# Shaping an antibody Fv against a NifU N-terminal domain

A tryptophan, the only one in the target sequence, sits in a helix beside the loops and strands that form this binding site. The target is a NifU N-terminal domain-containing protein from Actinomycetota, possibly just one domain of it. The binder is an antibody Fv.

Target: MDKLSIRIEETPNPNAHRYVLNRQVQEEAKGRFFAADDQPDEPLVLALVQVDGVTNVLLLPNSVTVNKDNERDWKAVDDATLAVIEDHFT

Starting Fv: VH: QVQLQQSGAELVKPGASVKLSCKASGYDITGHFLQWVKQRPGQGLEWIGEILARKSYTNYNQKFKGKATLTVDTSSSTAYMQLSSLTSEDSAVYYCANEIGDDIYWGQGTTLTVSS VL: DVVMTQTPLSLPVSLGDQASISCRSSQSLLSSSGTNYLHWYLQKPGQSPKLLIYKVSNRASGVPDRFSGSGSGTDFTLKISRVEAEDLGVYFCSQWVSLQPTFGGGTKLEIK

A model of the two together, with the target as the first chain:
């Protein structure tokens, strides 16, 4: 398995960053949306929706899109999101 | 496919109130920021405010505080904007826009005409 | 409030011409993360605004590569390398750095 690679992409949504991985995070091609009060049971998604300032998460097979509230700084959200993803795949 | 459907054109008298709606098909809008924007003929766009229902969060342009009230009916997944104490200055096309996942989707607009 | 000023207000062109639209902001649009939250929309007659370019230079899905955006801080430009009939309409710039987004007054791209 190659070293984990995560690329953060800007999106048309100003409150969203896309994290593109060289790992599969879901099998379905159709995107799935989660928020904290959905109480998702997949460990990665559960951890992501609990990141401070995250409002929802969109999963695609090789990417995670995190939406934040208006008041959070992207540096803090990016740092926490990367830590969650890196921890999940170690 | 995300589609935002706004309510139909309104013709109202000065002093009345009106409630405009914005409904998404195929997803739950309560977890996504929804924006309202005003466009008067021959003028640019003015941001009215936004709502994130799951967080009980609203944020209004100061110009529209007291004029506009934003709500979401979670059971029908429908956003509403009520405009009160209508004057001719409120005659405009009103758009909703919804930030869903990595993109933003716009409704088709609702024309409001305030005429005595 | 962040004031967005567009020039020109009207831009008559022939099909195939290059077009250039300027947007200036009263305050820097550079966020603390180094990203300028400046967007361009196209509104065709009778339609809602559609996102064209986001964060200065990123084309929205389906937008042809004849559209390009540039700039930083307070001065931004949208260019169309070869104008086609479907490009006609009103172009708006918009800032989303502050908690109160604001829009430019628009530039009407029209046939000479």
């Amino acid at each position: 398995m190659d070293k984990l690679s995560i690329r953060i992409e800007e999106t048309p949504n100003p409150n969203a960053h896309r994290y593109v991985l060289n790992r599969q995070v879901q099998e379905e091609a159709k995107g799935r949306f989660f928020a904290a009060d959905d109480q998702p049971d997949e460990p990665l998604v559960l951890a992501l929706v609990q990141v401070d300032g995250v409002t929802n998460v969109l999963l695609l097979p090789n990417s995670v899109t995190v939406n934040k509230d208006n008041e959070r700084d992207w540096k803090a959200v990016d740092d926490a999101t990367l830590a969650v993803i890196e921890d999940h795949f170690t | 496919q995300v589609q935002l459907q706004q309510s139909g054109a309104e013709l109202v008298k000065p002093g009345a109130s009106v409630k405009l709606s914005c409904k998404a098909s195929g997803y739950d809008i309560t977890g996504h920021f929804l924006q309202w924007v005003k466009q008067r003929p021959g003028q640019g766009l003015e941001w009215i405010g936004e709502i994130l229902a799951r967080k009980s969060y609203t944020n209004y342009n100061q110009k529209f505080k007291g004029k506009a009230t934003l709500t979401v009916d979670t059971s029908s997944s429908t956003a509403y904007m009520q405009l009160s104490s209508l004057t001719s200055e409120d005659s405009a096309v009103y758009y909703c826009a919804n930030e869903i996942g990595d993109d933003i989707y716009w409704g088709q607009g609702t024309t409001l005409t305030v005429s005595s | 409030d962040v004031v967005m000023t567009q020039t020109p207000l009207s831009l008559p062109v022939s099909l195939g011409d290059q077009a250039s639209i300027s947007c200036r902001s009263s305050q820097s649009l550079l966020s603390s993360s180094g990203t300028n939250y400046l967007h361009w929309y196209l509104q065709k007659p009778g339609q809602s605004p559609k996102l064209l370019i986001y964060k200065v230079s990123n084309r929205a899905s389906g937008v042809p590569d004849r559209f390009s955006g540039s700039g930083s801080g307070t001065d931004f430009t949208l260019k169309i390398s070869r104008v086609e009939a479907e490009d006609l309409g009103v172009y708006f710039c918009s800032q989303w750095v502050s908690l109160q987004p604001t829009f430019g007054g628009g530039t009407k791209l029209e046939i000479k």

All structures here are models, and every verdict on binding is a prediction drawn from the modelled interface. Numbering runs sequentially along each chain. Binder residues are marked VH or VL, and unmarked residues belong to the target. Each design is built on the best so far, the incumbent, and compared with it.

## The central loop and its flanks

At the start, VH CDR-H3 lies along the target loop from Thr11 to Asn15. VH Arg54 meets Asp37 and Asp38 on one flank, and VL CDR-L1 reaches Trp74 on another.

Carrying VH Asp102 to Glu and VL Tyr37 to Pro, the first design's complex is predicted to be more stable than the starting one. The glutamate, in CDR-H3, keeps the salt bridge to Arg18 and the backbone hydrogen bond to Asn13, and its extra methylene brings a hydrogen bond to Thr65 within reach. The proline gives up the tyrosine's contact with Trp74. Neither substitution can be credited alone, and both are carried forward.

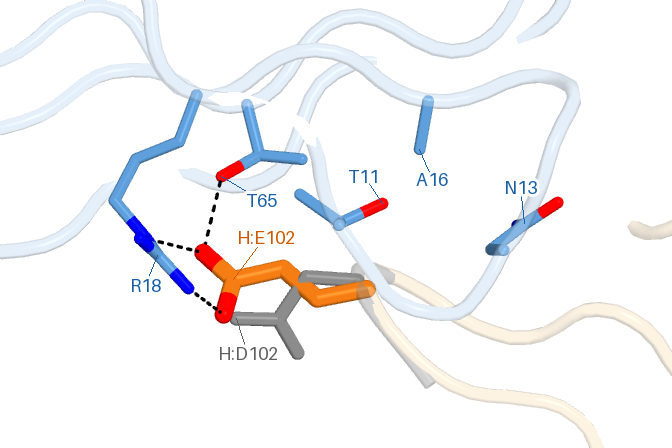
VH Asp102 to Glu near Asn13, Arg18 and Thr65, with the old side chain gray, the new one orange and target residues blue. Here and below, any dashes link polar atoms that lie close in one sampled model; the text goes by what most predictions agree on, which may be fewer bonds.

The next design combines VH Gly31 to Arg, VH Asp103 to Ser and VL Ser32 to Thr, and is predicted to bind far more weakly than the incumbent. It cannot be placed reliably on the target. In the incumbent, the CDR-H1 glycine hydrogen-bonds to Asn56 through its backbone, the aspartate grazes Pro12 and Asn13, and the serine rests against Asp73. Any of the substitutions could be responsible.

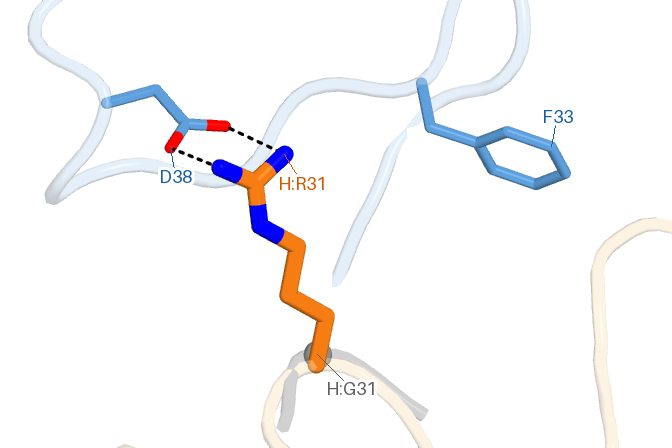
VH Gly31 to Arg, with Phe33 and Asp38.

Relative to the incumbent, a design with VH Glu99 to Ile, VL Tyr54 to Arg and VL Leu99 to Met probably binds much worse. Its position on the target is uncertain. The substitutions remove a side chain that hydrogen-bonds to Asn15, a framework ring lying against Thr11 and Pro12, and a CDR-L3 leucine beside Asn70 and Glu71. Arginine may be a poor replacement for a flat ring against proline.

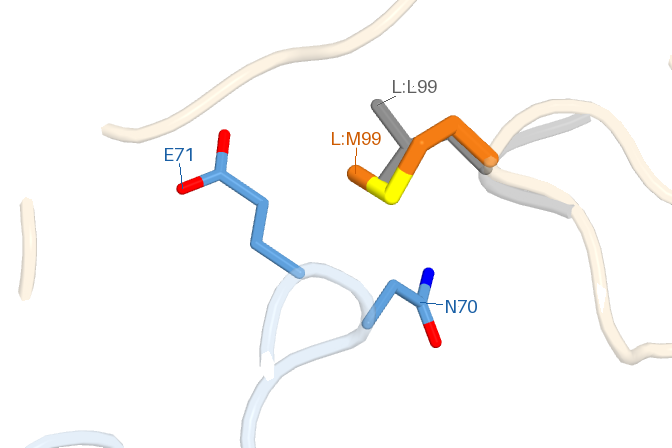
VL Leu99 to Met near Asn70 and Glu71, laid onto the earlier design's pose.

## CDR-H1, CDR-H2 and the aspartate pair

The predicted effect of VH Gly31 to Lys on binding is detrimental. The lysine keeps the backbone bond to Asn56, and adds a salt bridge to Asp38 and a hydrogen bond to the Phe33 backbone. However, VH Arg54 loses contact with Ala35. A side chain here may crowd the arginine, which already pairs with Asp38.

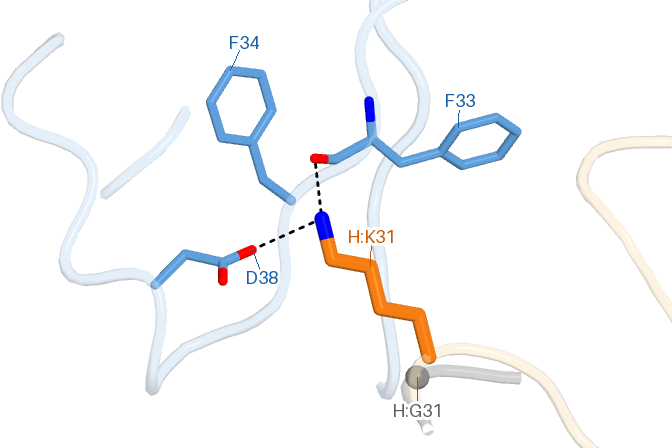
VH Gly31 to Lys, with Phe33, Phe34 and Asp38.

With VH Gly31 to Ser, VH Arg54 to Gln and VH Asp103 to Ile, the modelled complex appears far less stable than the incumbent's. No dependable binding arrangement emerges. Neutral glutamine cannot reproduce the arginine's salt bridges to Asp37 and Asp38, which is a plausible cause, although the other substitutions may contribute.

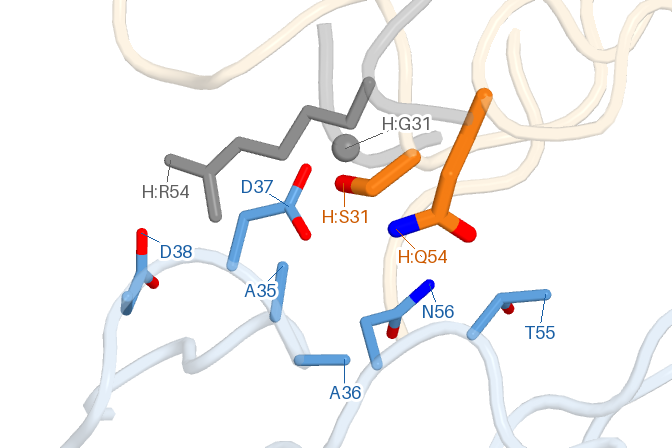
VH Arg54 to Gln and VH Gly31 to Ser, with Ala35, Asp37, Asp38 and Asn56.

Pairing VH Arg54 to Lys with VH Tyr57 to Phe, both in CDR-H2, gives weaker predicted binding. Lysine still lies against Ala35 and Asp37 but forms a salt bridge only with Asp38. Phenylalanine brushes Glu71 much as tyrosine does. The likelier explanation is that arginine's broad guanidinium group spans the aspartate pair better than a compact amine.

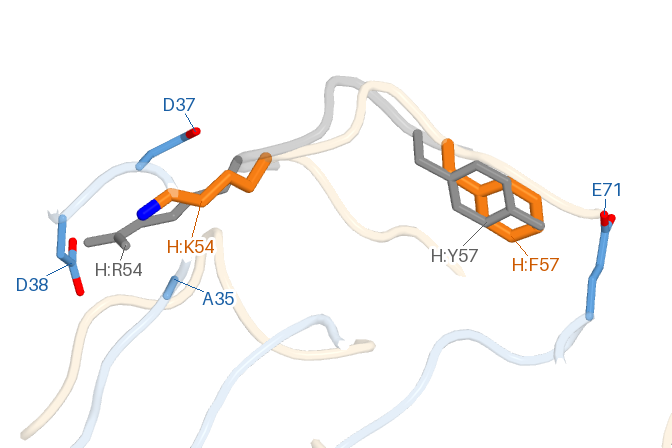
VH Arg54 to Lys and VH Tyr57 to Phe, with Ala35, Asp37, Asp38 and Glu71.

Relative to the incumbent, VH Tyr57 to Asn alone probably binds far worse. The model no longer settles on a trustworthy complex, a result that the tyrosine's faint contact with Glu71 does not explain. Since the phenylalanine design remains in place on the target, an aromatic ring may help support CDR-H2.

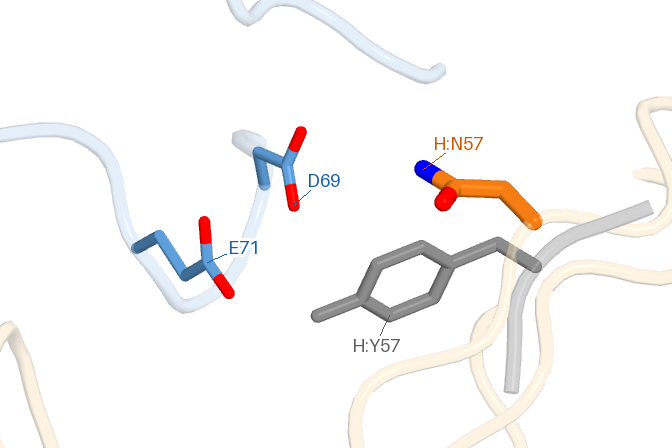
VH Tyr57 to Asn, with Asp69 and Glu71.

## CDR-H3 and its neighbours

The combined effect of VH Glu99 to Leu and VL Thr35 to Ser is predicted to be favorable. Leucine exchanges the glutamate's contact with Asn13 and hydrogen bond to Asn15 for simple packing against Asn15, while VH Ile104 shifts from Asn13 to Pro12. The smaller serine, in CDR-L1, only skims Glu10. Removing a charge beside an uncharged loop may help, but the substitutions are not tested separately. Both join the incumbent.

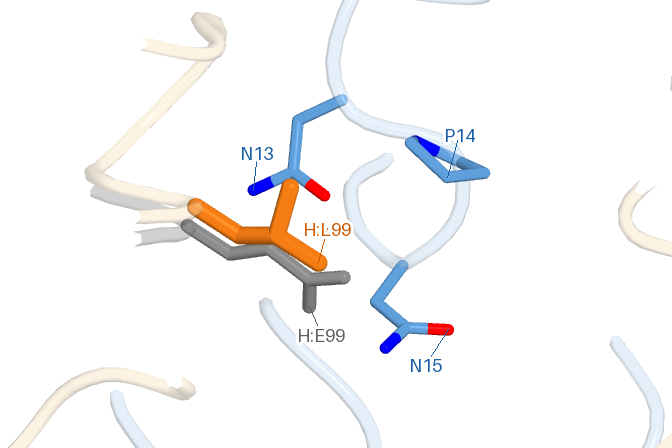
VH Glu99 to Leu, with Asn13, Pro14 and Asn15.

Carrying VH Thr30 to Ser, the complex is computed to be about as stable as the incumbent's. Neither residue makes lasting contact with the target at this CDR-H1 position, so the missing methyl group seems to matter little. The threonine stays.

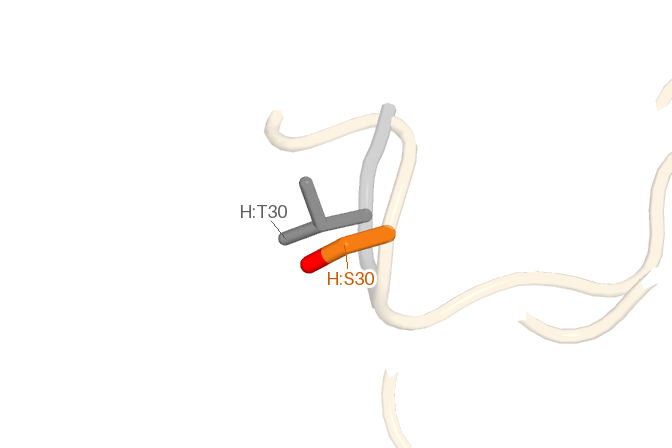
VH Thr30 to Ser, with no target residue close enough to be drawn.

The design with VH Asn59 to Tyr and VH Glu102 to Gly is expected to bind about as tightly as the incumbent. The tyrosine loses the asparagine's marginal contact with Asn70. Glycine surrenders the side-chain interactions with Thr11, Arg18 and Thr65, yet retains the backbone bond to Asn13. That bond may matter more than the salt bridge, unless the tyrosine compensates indirectly. Neither substitution is kept.

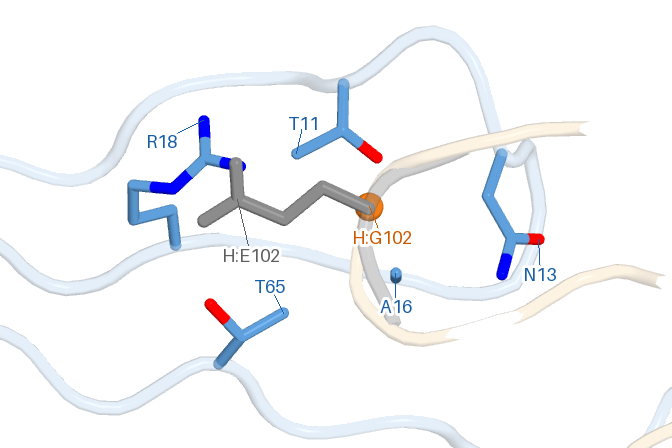
VH Glu102 to Gly, with Thr11, Asn13, Arg18 and Thr65.

Relative to the incumbent, VH Leu99 to Glu with VH Ile100 to Val probably binds about the same. Glutamate restores the hydrogen bond to Asn15, and valine meets Phe33 as isoleucine does, but VH Gly31 loses its bond to Asn56. The tie cautions against attributing the earlier gain to leucine alone. The incumbent stands.

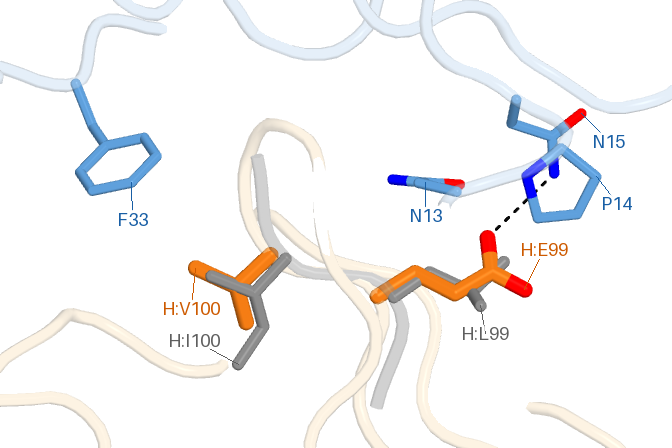
VH Leu99 to Glu and VH Ile100 to Val, with Asn13, Asn15 and Phe33.

## Across the VH loops

The predicted effect of VH Gly31 to Asp, VH Lys55 to Ala and VH Ile104 to Phe is strongly detrimental. The design has no well-defined placement. In the incumbent, the lysine only just reaches Val54 and Thr55, while the isoleucine fits against Pro12 and Pro14. A bulky ring might disturb that fit, and the new aspartate might be repelled by Asp38.

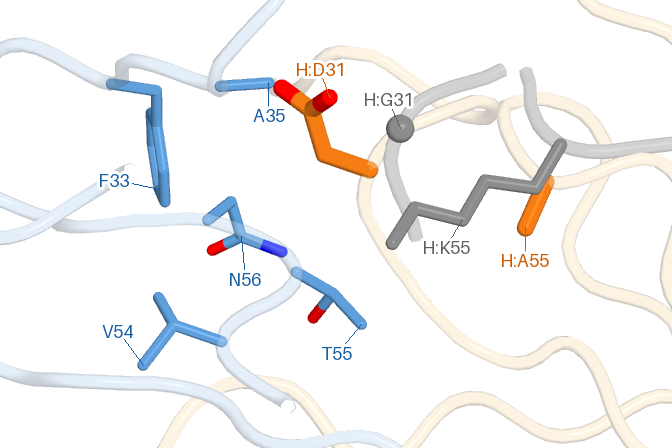
VH Lys55 to Ala and VH Gly31 to Asp near Phe33, Thr55 and Asn56, laid onto the earlier design's pose.

With VH Arg54 to Ala and VH Leu99 to Pro, the modelled complex appears much less stable than the incumbent's. Alanine loses the salt bridges and scarcely reaches Asp37, and proline contacts Asn13 instead of Asn15. VH His32 gains a hydrogen bond to Asn56, but VH Leu52 leaves Thr55. The lost charge pairing is a likely cost, and proline may also strain CDR-H3.

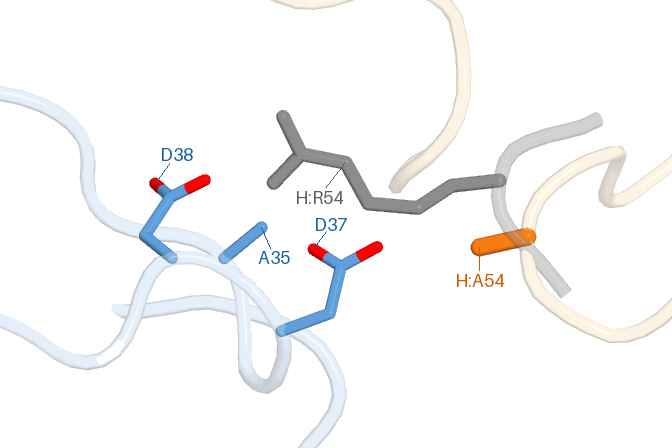
VH Arg54 to Ala, with Ala35, Asp37 and Asp38.

Set against the incumbent, the design with VH Gly31 to Tyr and VH Leu99 to Thr is predicted to bind more weakly. Tyrosine lies along Phe33, Phe34 and Ala35 and hydrogen-bonds to Asp38 and the Phe33 backbone, while threonine contacts Asn13 in place of Asn15. Yet VH Ile100 loses Phe33, and VH Arg54 loses Ala35, as it does in the VH Lys31 design. The new contacts seem to displace existing ones, though threonine may share the blame.

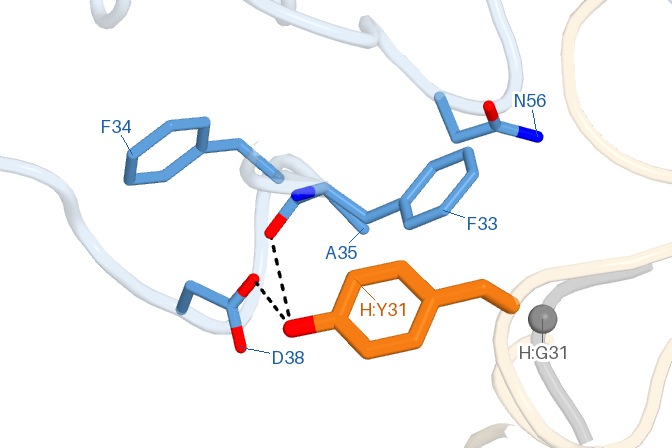
VH Gly31 to Tyr, with Phe33, Phe34, Ala35, Asp38 and Asn56.

## Where VH and VL meet the target

Relative to the incumbent, a design with VH Arg54 to Thr, VH Leu99 to His and VL Ser35 to Arg probably binds far worse. Its modelled position is too doubtful to read contacts from. It again removes the charge facing Asp37 and Asp38, and it introduces larger side chains near Asn15 and Glu10, so the cause cannot be isolated.

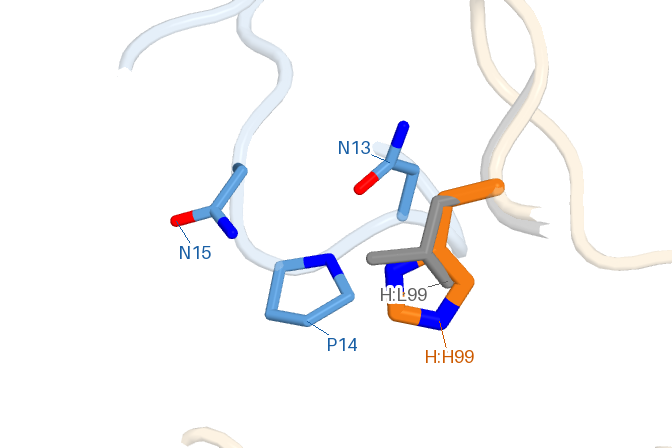
VH Leu99 to His, with Asn13, Pro14 and Asn15.

Together, VH Leu99 to Arg and VL Tyr54 to Gly have a severely detrimental effect on predicted binding. No convincing complex forms in the model. Glycine removes the ring that covers Glu10, Thr11 and Pro12, and arginine places a long, charged side chain beside the central loop. Both designs that replace VL Tyr54 fare badly, but both also alter VH position 99.

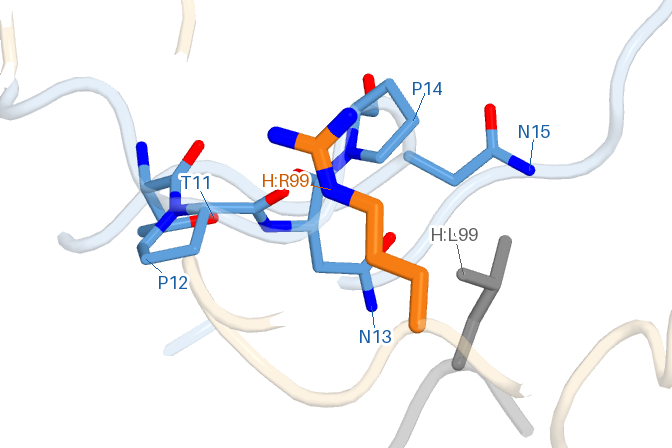
VH Leu99 to Arg near the loop from Thr11 to Asn15, laid onto the earlier design's pose.

Carrying VL Val97 to Leu, the complex is predicted to be more stable than the incumbent's. Neither side chain at this CDR-L3 position steadily touches the target, and VH Ile104 loses contact with Pro12. The contacts do not account for the gain, which may arise within the Fv. The leucine is carried forward.

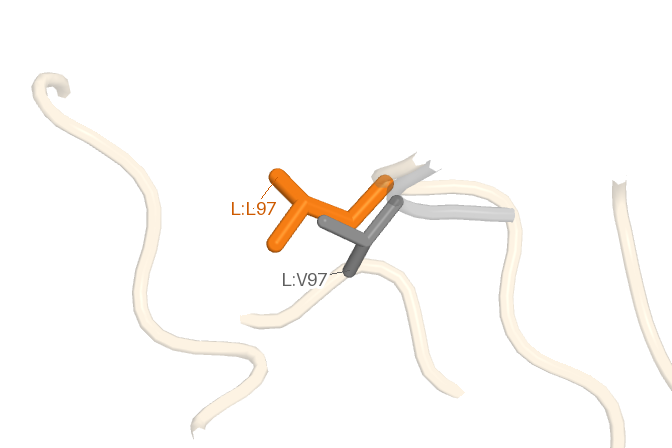
VL Val97 to Leu, with no target residue close enough to be drawn.

The design with VH Ile100 to Val, VL Ser33 to Asp and VL His39 to Phe is predicted to bind more tightly than the incumbent. Valine preserves the contact with Phe33. In CDR-L1, the serine only grazes Trp74 and Lys75, whereas aspartate rests against Trp74 and hydrogen-bonds to His17, despite the like charge of nearby Asp78. Phenylalanine presses against Pro14, which histidine hardly reaches, and VH Leu99 loses contact with Asn15. The new VL contacts plausibly explain the gain, although neither is isolated. All three substitutions are kept.

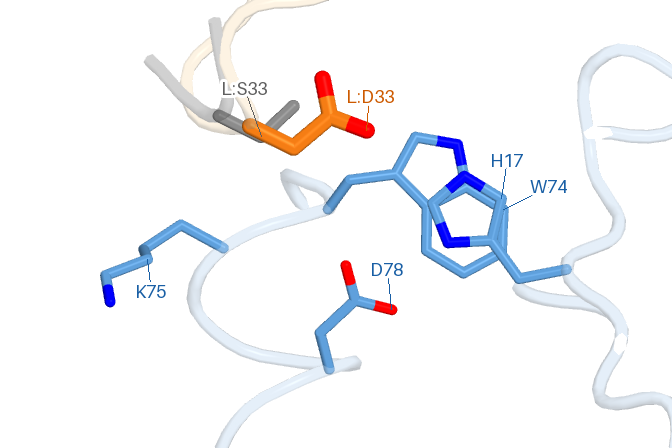
VL Ser33 to Asp, with His17, Trp74, Lys75 and Asp78.

## The interface as a whole

This last design is the best overall, with a confidently modelled interface and far better predicted binding than the start. It carries VH Leu99, Val100 and Glu102, together with VL Asp33, Ser35, Pro37, Phe39 and Leu97.

Final Fv: VH: QVQLQQSGAELVKPGASVKLSCKASGYDITGHFLQWVKQRPGQGLEWIGEILARKSYTNYNQKFKGKATLTVDTSSSTAYMQLSSLTSEDSAVYYCANLVGEDIYWGQGTTLTVSS VL: DVVMTQTPLSLPVSLGDQASISCRSSQSLLSSDGSNPLFWYLQKPGQSPKLLIYKVSNRASGVPDRFSGSGSGTDFTLKISRVEAEDLGVYFCSQWLSLQPTFGGGTKLEIK

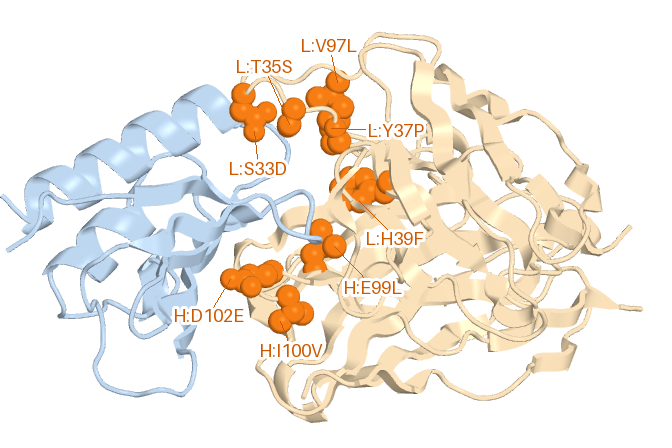
The whole final complex, with the target pale blue, the binder pale orange and side chains that differ from the start as orange spheres.

The predictions favor a binder that surrounds the target's proline loop with aromatic and aliphatic side chains. VL Tyr54 and Leu51 cover Pro12, while VL Phe39, VL Trp96 and VH Leu99 meet Pro14. The backbone of VH Gly101 and Glu102 hydrogen-bonds to Asn13. The glutamate side chain complements Arg18 and Thr65, though it appears dispensable in at least one combination.

On the flanks, the models favor arginine at VH position 54 for Asp37 and Asp38, valine or isoleucine at VH position 100 for Phe33, and glycine at VH position 31 beside Asn56. An aspartate at VL position 33 appears to suit His17 and Trp74. Away from the main contacts, the models prefer an aromatic ring at VH position 57 and leucine over valine at VL position 97.

The predictions argue against replacing VH Arg54, removing the ring of VH Tyr57 or, less certainly, that of VL Tyr54, and adding a side chain at VH position 31, even one that makes attractive new contacts.